The site on this bacterial GrpB family protein poses a mixed chemical problem. Aromatic and aliphatic side chains lie among acidic and basic ones, beside a glycine-containing loop that offers backbone for hydrogen bonds. A binder has to cover the nonpolar surface while accommodating the polar groups around it.

Target sequence: MKVEVVPHNPNWRSQFENESKQIALAFGENVVTIHHIGSTSIPNIYAKPIIDFLIEVKDITKVDEQSSVMEALGYEVMGEFGIPGRRYFRKEKENIRTHNVHTFGVNSPEIIRHLAFRDYMIAHPEAAQKYSELKRQLAKQYPNDINGYMDGKDSFIKEMEQKALIWRELQQNKHG

Starting design, a 71-residue helical minibinder: MTENERVAYEIGKRVLEARMEDPSITDEEAIAELKRLAKEAREKGFSPDMAEMAIEAYQELAAKPMFLDSF

Folding the sequences together gives this model.
């Protein structure tokens, strides 16, 4: 599979916002929040041009009843796909992934993991630039090996996730 | 890594890769296939906990960045 990372595209935010309106209609009153996550949500870094959504819902079991509406929007229904409590949807155009939708109940620890990472990278441009450069190097090294690309960034992401979670706790403890 | 852990990992990987290639495979079908392959391994003398181990390996692989594509 071809690996390509591109400079940040300011239109990704608009693409997220436009698609979010359709997804919100699909989930109705079950939606609590739809977040822009993943590398396209972090300014000024290279990313694969795939829009990642994190959806908080009131009742994850009701999402299964809403899957046919997601299919009508062009999504494949993937279920948990190995992450308990997730409902995953993916959309492709001409066999190229364009959107990933990750849906969790409001108390899932997965929500905080993704938001903390995103928010940490936004708040720490040097960490974001290290990540951007790492992705560029891996894309050059593994231009046709998506698994090699993803394996190469795994340890960095895990390290930054831990830092992001600690940082988030410190932000929440600021009370005066 | 133990030999049982290696076998569990390969079972988990096989099922995850099959789902990547065939999106019609449901969560229930994936779990059933993990259990089926784990049963075959137990019949060859591997751990009686192979089904649990294979399911855990499958879940861990699915959570890795290479499958989430979120970062």
């Amino acid at each position: 599979m071809k690996v390509e990372v591109v400079p940040h595209n300011p239109n990704w935010r608009s693409q997220f916002e436009n698609e979010s309106k359709q997804i919100a209609l699909a989930f109705g009153e079950n939606v609590v929040t739809i977040h822009h996550i993943g590398s396209t949500s972090i300014p000024n870094i290279y990313a694969k041009p795939i829009i990642d959504f994190l959806i908080e819902v009131k009742d994850i079991t009701k999402v299964d009843e809403q899957s046919s509406v997601m299919e009508a929007l062009g999504y494949e229904v993937m279920g948990e796909f190995g992450i308990p409590g997730r409902r995953y949807f993916r959309k492709e155009k001409e066999n190229i992934r364009t959107h990933n939708v990750h849906t969790f109940g409001v108390n899932s620890p997965e929500i905080i993991r993704h938001l903390a990472f995103r928010d940490y990278m936004i708040a720490h441009p040097e960490a974001a630039q290290k990540y951007s450069e790492l992705k560029r190097q891996l894309a050059k090294q593994y231009p046709n090996d998506i698994n090699g690309y993803m394996d190469g960034k795994d340890s960095f992401i895990k390290e930054m996730e831990q830092k992001a979670l600690i940082w988030r706790e410190l932000q929440q403890n600021k009370h005066g | 890594m133990t030999e049982n852990e290696r076998v569990a990992y390969e079972i988990g990987k096989r099922v995850l890769e099959a789902r990547m290639e065939d999106p019609s495979i449901t969560d229930e079908e994936a779990i059933a296939e993990l259990k089926r392959l784990a049963k075959e391994a137990r019949e060859k003398g591997f751990s009686p906990d192979m089904a649990e181990m294979a399911i855990e390996a499958y879940q861990e692989l699915a959570a890795k960045p290479m499958f989430l594509d979120s970062f």

All structures and outcomes described here are predictions from a model, and none has been checked by experiment. Each step applies two changes to the template, the best design so far, and is compared with it. Target residues are labelled as such, and all others belong to the binder.

## Step 1: Asp27 and Gln59

Asp27→Ala removes a helix 2 carboxylate that hydrogen-bonds to the backbone of target Glu80 and Phe81. Gln59→Ser shortens a helix 3 residue lying against target Pro84. The calculation strongly disfavors the pair. No reliable binding geometry emerges, possibly because alanine cannot replace those hydrogen bonds.

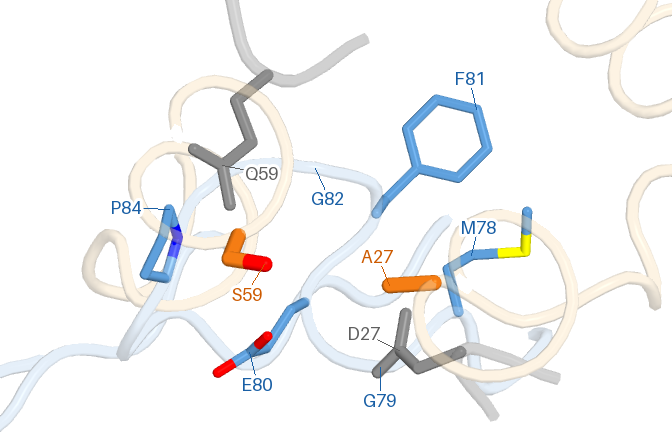
Asp27→Ala and Gln59→Ser on the template's pose, with old side chains gray, new ones orange and target residues, including Glu80, Phe81 and Pro84, blue. Throughout, dashed lines are the polar contacts of just the one model drawn; the discussion ignores those that don't recur across predictions.

## Step 2: Arg19 and Phe71

Arg19→Trp replaces a helix 1 residue that touches target Phe81 and hydrogen-bonds to the backbone of target Met78. Phe71→Leu removes the terminal ring resting on target Phe117 and Tyr131. This variant is heavily disfavored. It cannot be placed with confidence, so its contacts offer no explanation.

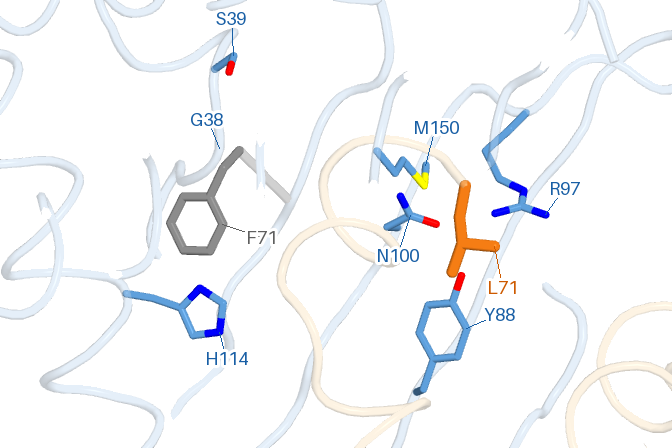
Phe71→Leu on the template's pose, near target Gly38, Ser39 and His114.

## Step 3: Arg19 and Tyr58

Arg19→Trp, beside target Met78 and Phe81, now accompanies Tyr58→Leu, which takes a helix 3 ring off target Gly82. The result is strongly disfavored, with no dependable pose. Bulky tryptophan is a suspect shared with step 2, although it is not tested alone.

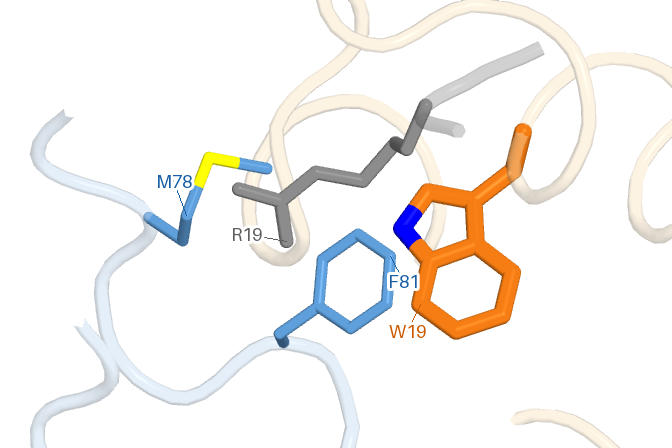
Arg19→Trp on the template's pose, beside target Met78 and Phe81.

## Step 4: Ala63 and Asp69

In helix 3, Ala63→Arg enlarges a residue touching target Ile83, and Asp69→Glu lengthens an acid paired with target Lys48. The calculation favors this design, which becomes the template.

Arg63 still touches target Ile83 and forms a salt bridge with target Glu110, despite the nearby positive charge of target Arg113. Glu69 trades its salt bridge for contact with target Met150. The longer reach of either side chain could account for the gain.

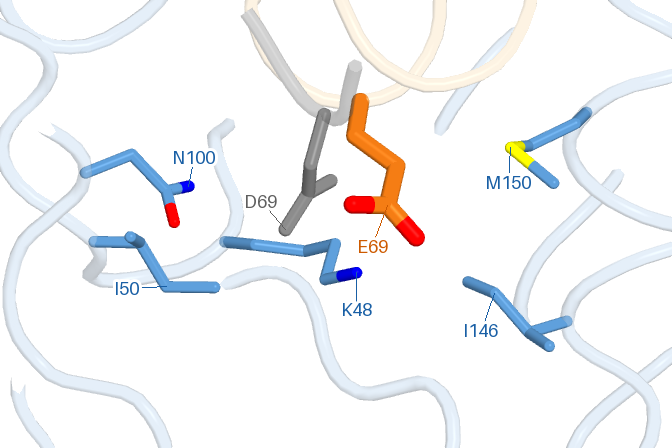
Asp69→Glu with target Lys48, Asn100 and Met150.

## Step 5: Gln59 and Phe67

Gln59→Met alters the contact with target Pro84, while Phe67→His replaces a helix 3 ring set among target His114, Phe117, Ile157 and Glu161. The combination is disfavored. Met59 keeps its partner, but His67 retains only target Ile157. A smaller, more polar ring probably fills this pocket less well.

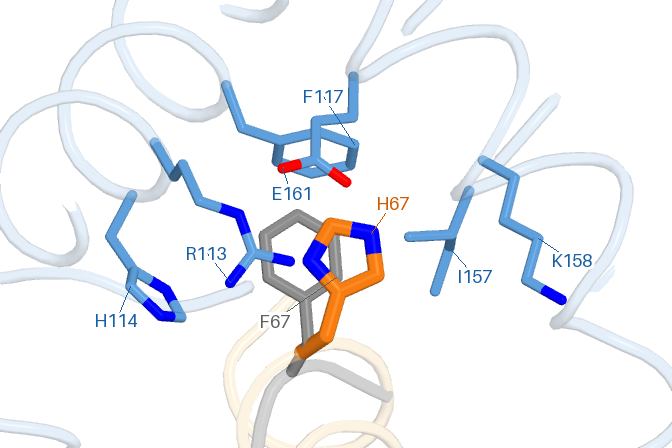
Phe67→His among target His114, Phe117, Ile157 and Glu161.

## Step 6: Arg63 and Met66

Arg63→Trp removes the charge paired with target Glu110. Met66→Tyr replaces a flexible helix 3 side chain that meets target Ile83, Arg86, His102, Phe104 and His114. The calculation disfavors them together. Trp63 touches target Ile83 and Glu110 without a salt bridge, and Tyr66 loses target Arg86. Rigid rings may adapt poorly to this surface.

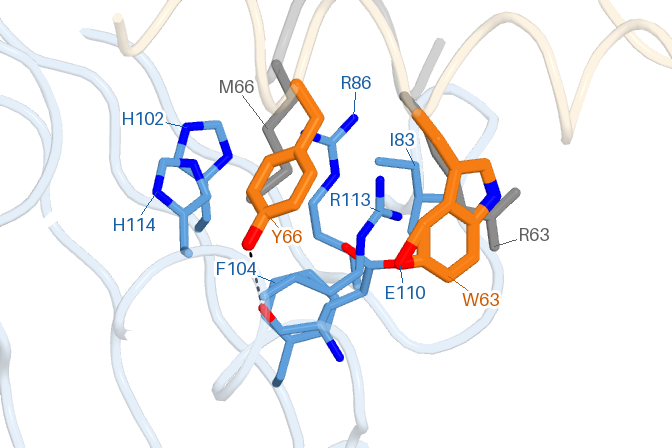
Met66→Tyr and Arg63→Trp with target Ile83, Arg86, His102 and Glu110.

## Step 7: Leu16 and Gln59

Leu16→His puts a polar ring where helix 1 meets target Phe81, and Gln59→Phe puts a nonpolar one beside target Pro84. The pair is disfavored by a wide margin. The modelled placement is too uncertain to show which change is responsible.

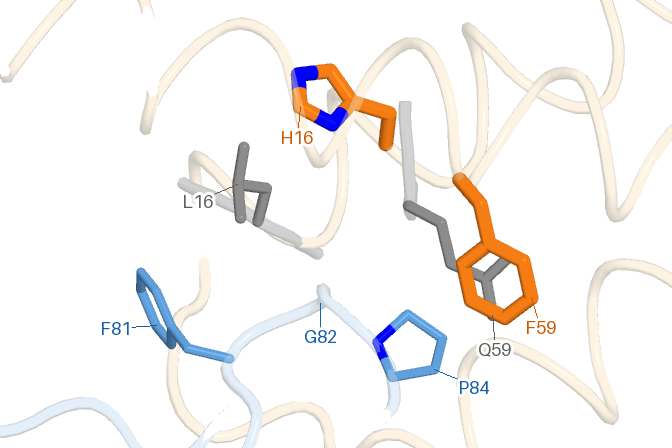
Gln59→Phe and Leu16→His with target Phe81, Gly82 and Pro84.

## Step 8: Met20 and Arg63

Met20→Arg adds charge to a helix 1 position that touches target Phe81 and hydrogen-bonds through its backbone to target Arg90. Arg63→Ala removes the partner of target Glu110. The calculation strongly disfavors this variant.

Arg20 keeps both contacts, and Ala63 touches only target Ile83. A hydrogen bond from Ser70 to target Asp52 also disappears. Placing a positive charge near target Arg90 may be costly, but that effect cannot be separated from the lost bonds.

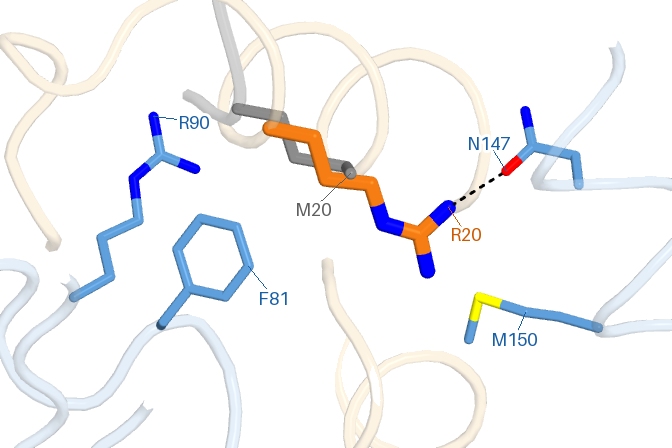
Met20→Arg near target Phe81 and Arg90.

## Step 9: Tyr58 and Gln59

Tyr58→Phe deletes the hydroxyl from the ring on target Gly82, and Gln59→His changes the neighbor of target Pro84. This design is disfavored. Both contacts persist, and His59 adds a hydrogen bond to the backbone of target Gly82. However, Leu16, Arg19 and Met20 each lose an interaction, suggesting that the local gain comes at the expense of helix 1.

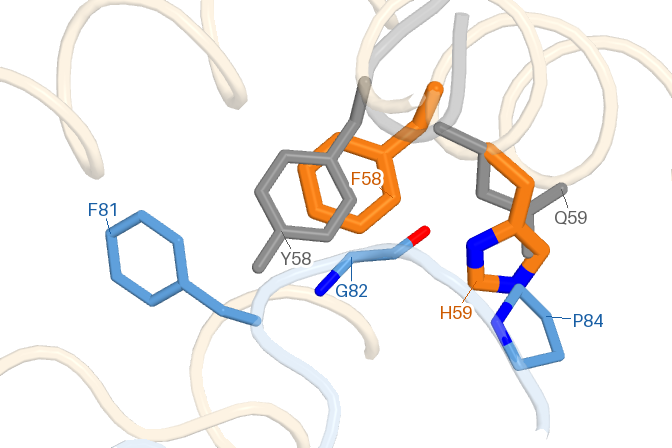
Gln59→His and Tyr58→Phe beside target Phe81, Gly82 and Pro84.

## Step 10: Met20 and Lys64

Met20→Arg, next to target Phe81 and Arg90, is combined with Lys64→Glu, which reverses a helix 3 charge paired with target Asp151. The calculation heavily disfavors the result. Arg20 finds no lasting partner, neighboring contacts fall away, and Glu64 sits close to target Asp154. Repulsion from this acidic patch probably contributes.

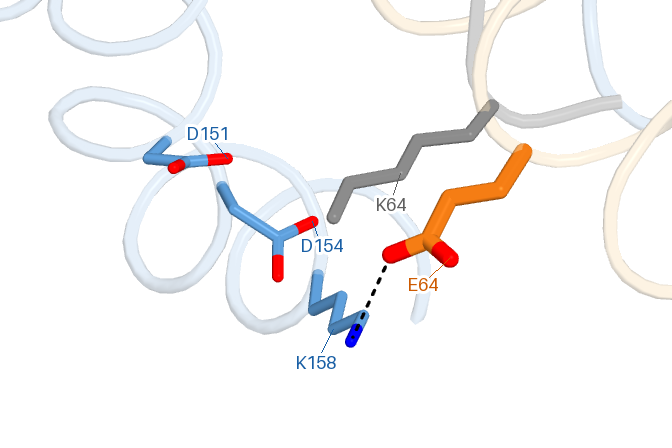
Lys64→Glu with target Asp151, Asp154 and Lys158.

## Step 11: Phe67 and Phe71

Phe67→Leu removes the ring near target Phe117 and Ile157. Phe71→Tyr adds a hydroxyl to the ring contacting target Gly38, Ile42, Phe117 and Tyr131. Together they are disfavored.

Leu67 keeps the pocket contacts, while Tyr71 gains hydrogen bonds to the backbone of target Gly38 and His114 but no longer packs against target Tyr131. Leu16, Met20 and Pro23 also lose contacts, so the new bonds may come with a poorer overall fit.

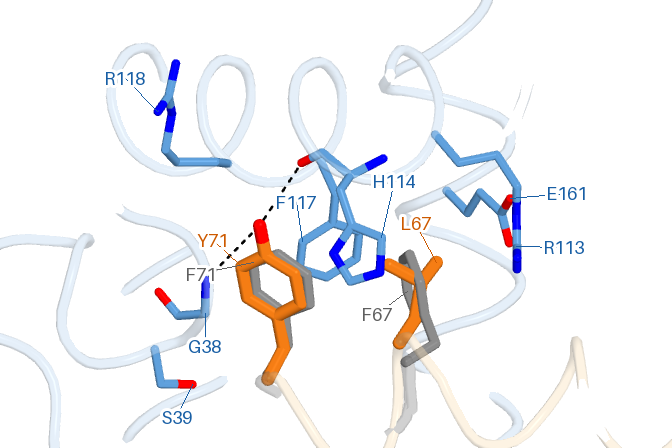
Phe71→Tyr and Phe67→Leu with target Gly38, His114, Phe117 and Arg118.

## Step 12: Ala62 and Lys64

Ala62→Gly strips the methyl group facing target Gly82, and Lys64→Glu replaces the partner of target Asp151. The variant is strongly disfavored, and its position on the target is unresolved. Glycine may loosen helix 3, compounding the charge repulsion suspected in step 10.

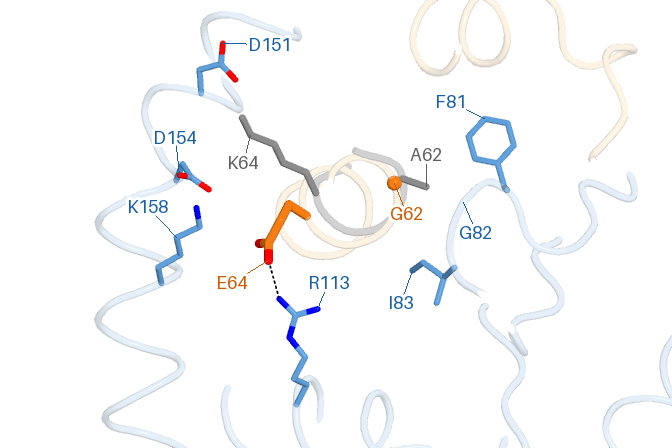
Lys64→Glu and Ala62→Gly with target Gly82, Asp151 and Asp154.

## Step 13: Arg19 and Glu69

Arg19→Met removes the group bonded to the backbone of target Met78, and Glu69→Ser shortens the side chain on target Met150. The calculation disfavors this pair. Met19 keeps only the contact with target Phe81, and Ser69 has no consistent partner. Serine may be too short here, though the missing hydrogen bond could also matter.

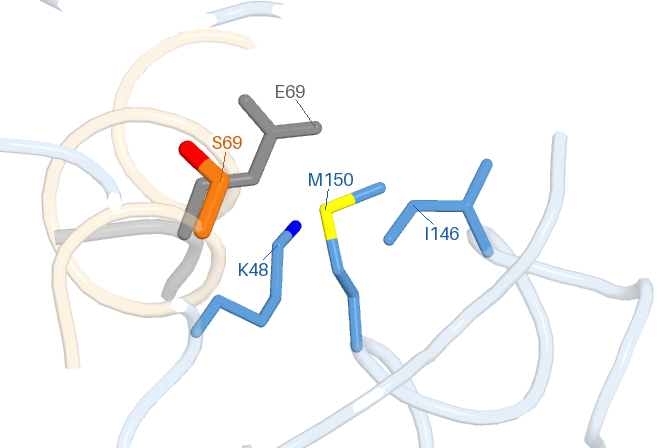
Glu69→Ser near target Lys48, Ile146 and Met150.

## Step 14: Arg63 and Pro65

Arg63→Ala gives up the salt bridge to target Glu110, while Pro65→Phe replaces a helix 3 residue that only grazes target Met150. This design is strongly favored and becomes the template, carrying Ala63, Phe65 and the earlier Glu69.

Phe65 rests against target Met150, and Ala63 still meets target Ile83. Salt bridges form from Lys64 to target Asp154 and from Glu69 to target Arg97, although helix 1 loses some contacts. Phenylalanine is a plausible contributor, since aromatic rings pack well with methionine and replacing proline restores a backbone NH. Neither change is tested alone, however.

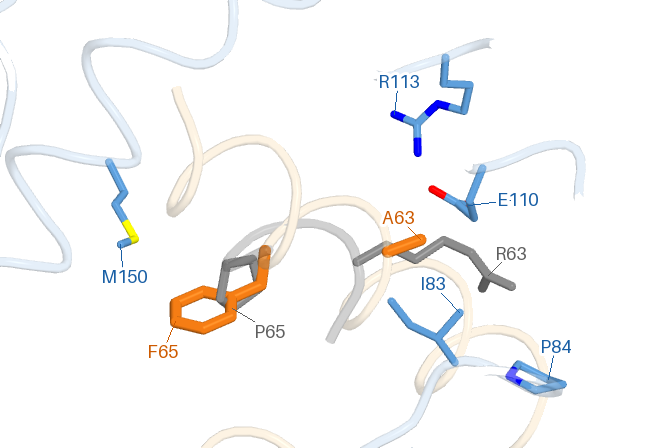
Arg63→Ala and Pro65→Phe with target Ile83, Glu110 and Met150.

## Step 15: Tyr58 and Ser70

Tyr58→Phe trims the side chain on target Gly82. Ser70→Thr adds a methyl group to a residue whose backbone hydrogen-bonds to that of target Ser39. The calculation disfavors the variant. Both interactions survive and Thr70 also touches target Asp52, so the contacts do not explain the decline.

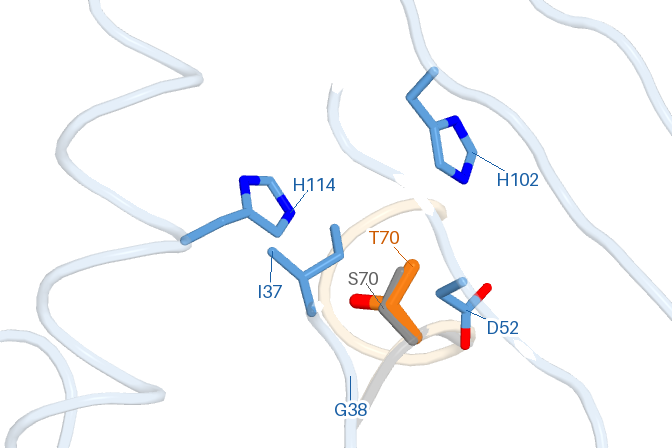
Ser70→Thr with target Gly38, Asp52 and His102.

## Step 16: Arg19 and Glu69

Arg19→Met changes a residue that now touches only target Phe81, and Glu69→Asp shortens the acid contacting target Arg97 and Met150. The pair is neither favored nor disfavored, and the template stays. Met19 and Asp69 preserve the packing, while the salt bridge switches to target Lys48. Either acid appears able to find a basic partner.

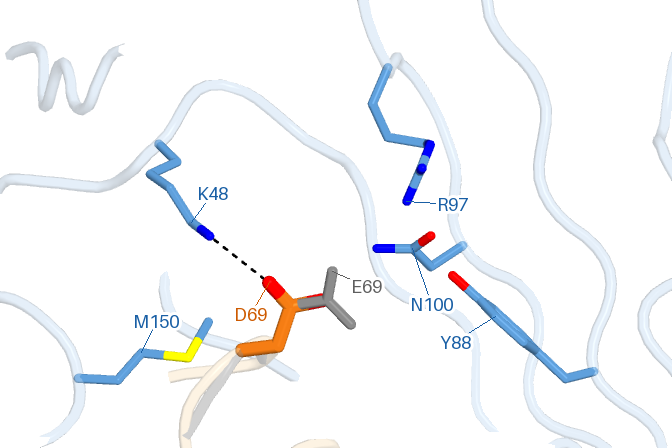
Glu69→Asp with target Lys48, Arg97 and Met150.

## Step 17: Leu16 and Tyr58

Leu16→Tyr enlarges a residue that just brushes target Phe81, and Tyr58→Leu removes the ring on target Gly82. The outcome is a disfavored design. Tyr16 reaches target Phe81 and helix 1 regains contacts, but Leu58 scarcely meets target Gly82, and Ala63 and Glu69 lose their partners. The helix 3 contacts may be worth more than those recovered.

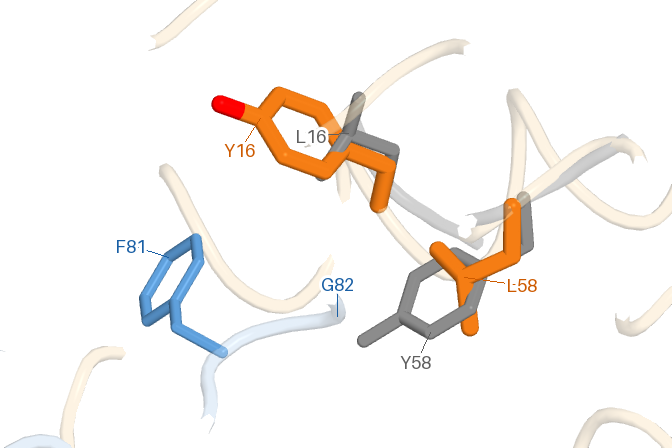
Tyr58→Leu and Leu16→Tyr beside target Phe81 and Gly82.

## Step 18: Asp27 and Phe67

Asp27→Phe replaces the acid bonded to the backbone of target Glu80 and Phe81. Phe67→Leu alters the residue in the pocket around target Phe117 and Ile157. The calculation disfavors them by a large margin. Leu67 keeps its neighbors, whereas Phe27 moves onto target Pro84 and contacts along that loop rearrange. As in step 1, losing the backbone hydrogen bonds is a plausible cause.

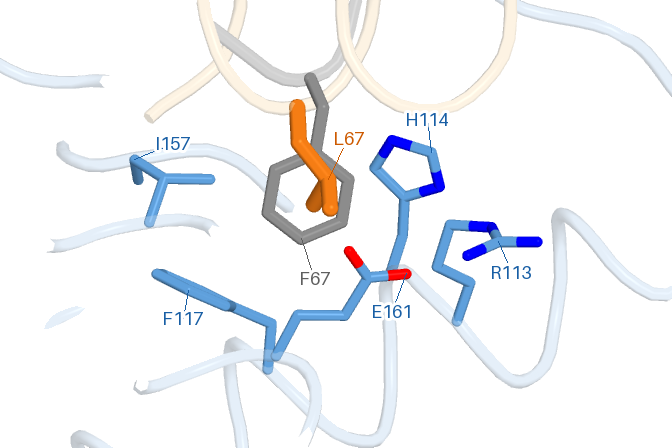
Phe67→Leu among target Arg113, His114, Phe117, Ile157 and Glu161.

## The resulting design

The best design comes from step 14. It differs from the start by Pro65→Phe and Asp69→Glu, is strongly favored over it, and has a confidently predicted interface.

Final sequence: MTENERVAYEIGKRVLEARMEDPSITDEEAIAELKRLAKEAREKGFSPDMAEMAIEAYQELAAKFMFLESF

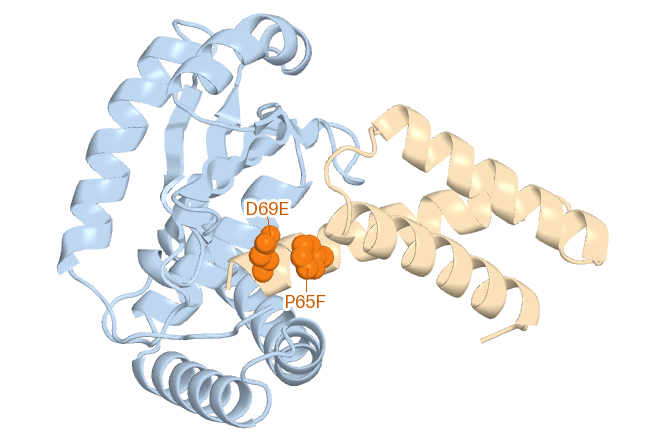
The whole final complex, with the target pale blue, the binder pale orange and the side chains that differ from the start as orange spheres.

## What the target asks of a binder

The predictions favor an interface carried largely by the binder's C-terminal end, although paired changes make each individual preference an inference. Phe65 and Leu68 cover target Met150, flexible Met66 lies among target Ile83, His102 and Phe104, and the nonpolar rings of Phe67 and Phe71 both meet target Phe117. Small Ser70 holds target Ser39 through its backbone. Around this core, the favored charges are a lysine at 64, facing target Asp154, and either acid at 69, facing target Arg97 or Lys48.

Along the target loop from Glu80 to Pro84, the predictions favor Asp27 as a hydrogen-bond acceptor, with tyrosine at 58, glutamine at 59 and alanine at 62. Alanine suffices at 63 alongside Phe65, and methionine appears tolerated at 19 in that setting.

The changes to avoid are those recurring in strongly disfavored designs: loss of Asp27, glutamate at 64, arginine at 20 and tryptophan at 19. Every variant replacing Tyr58, Gln59, Ala62, Met66, Phe67, Ser70 or Phe71 is also disfavored, even when it adds a hydrogen bond, so a new contact should be weighed against what the rest of the modelled interface loses.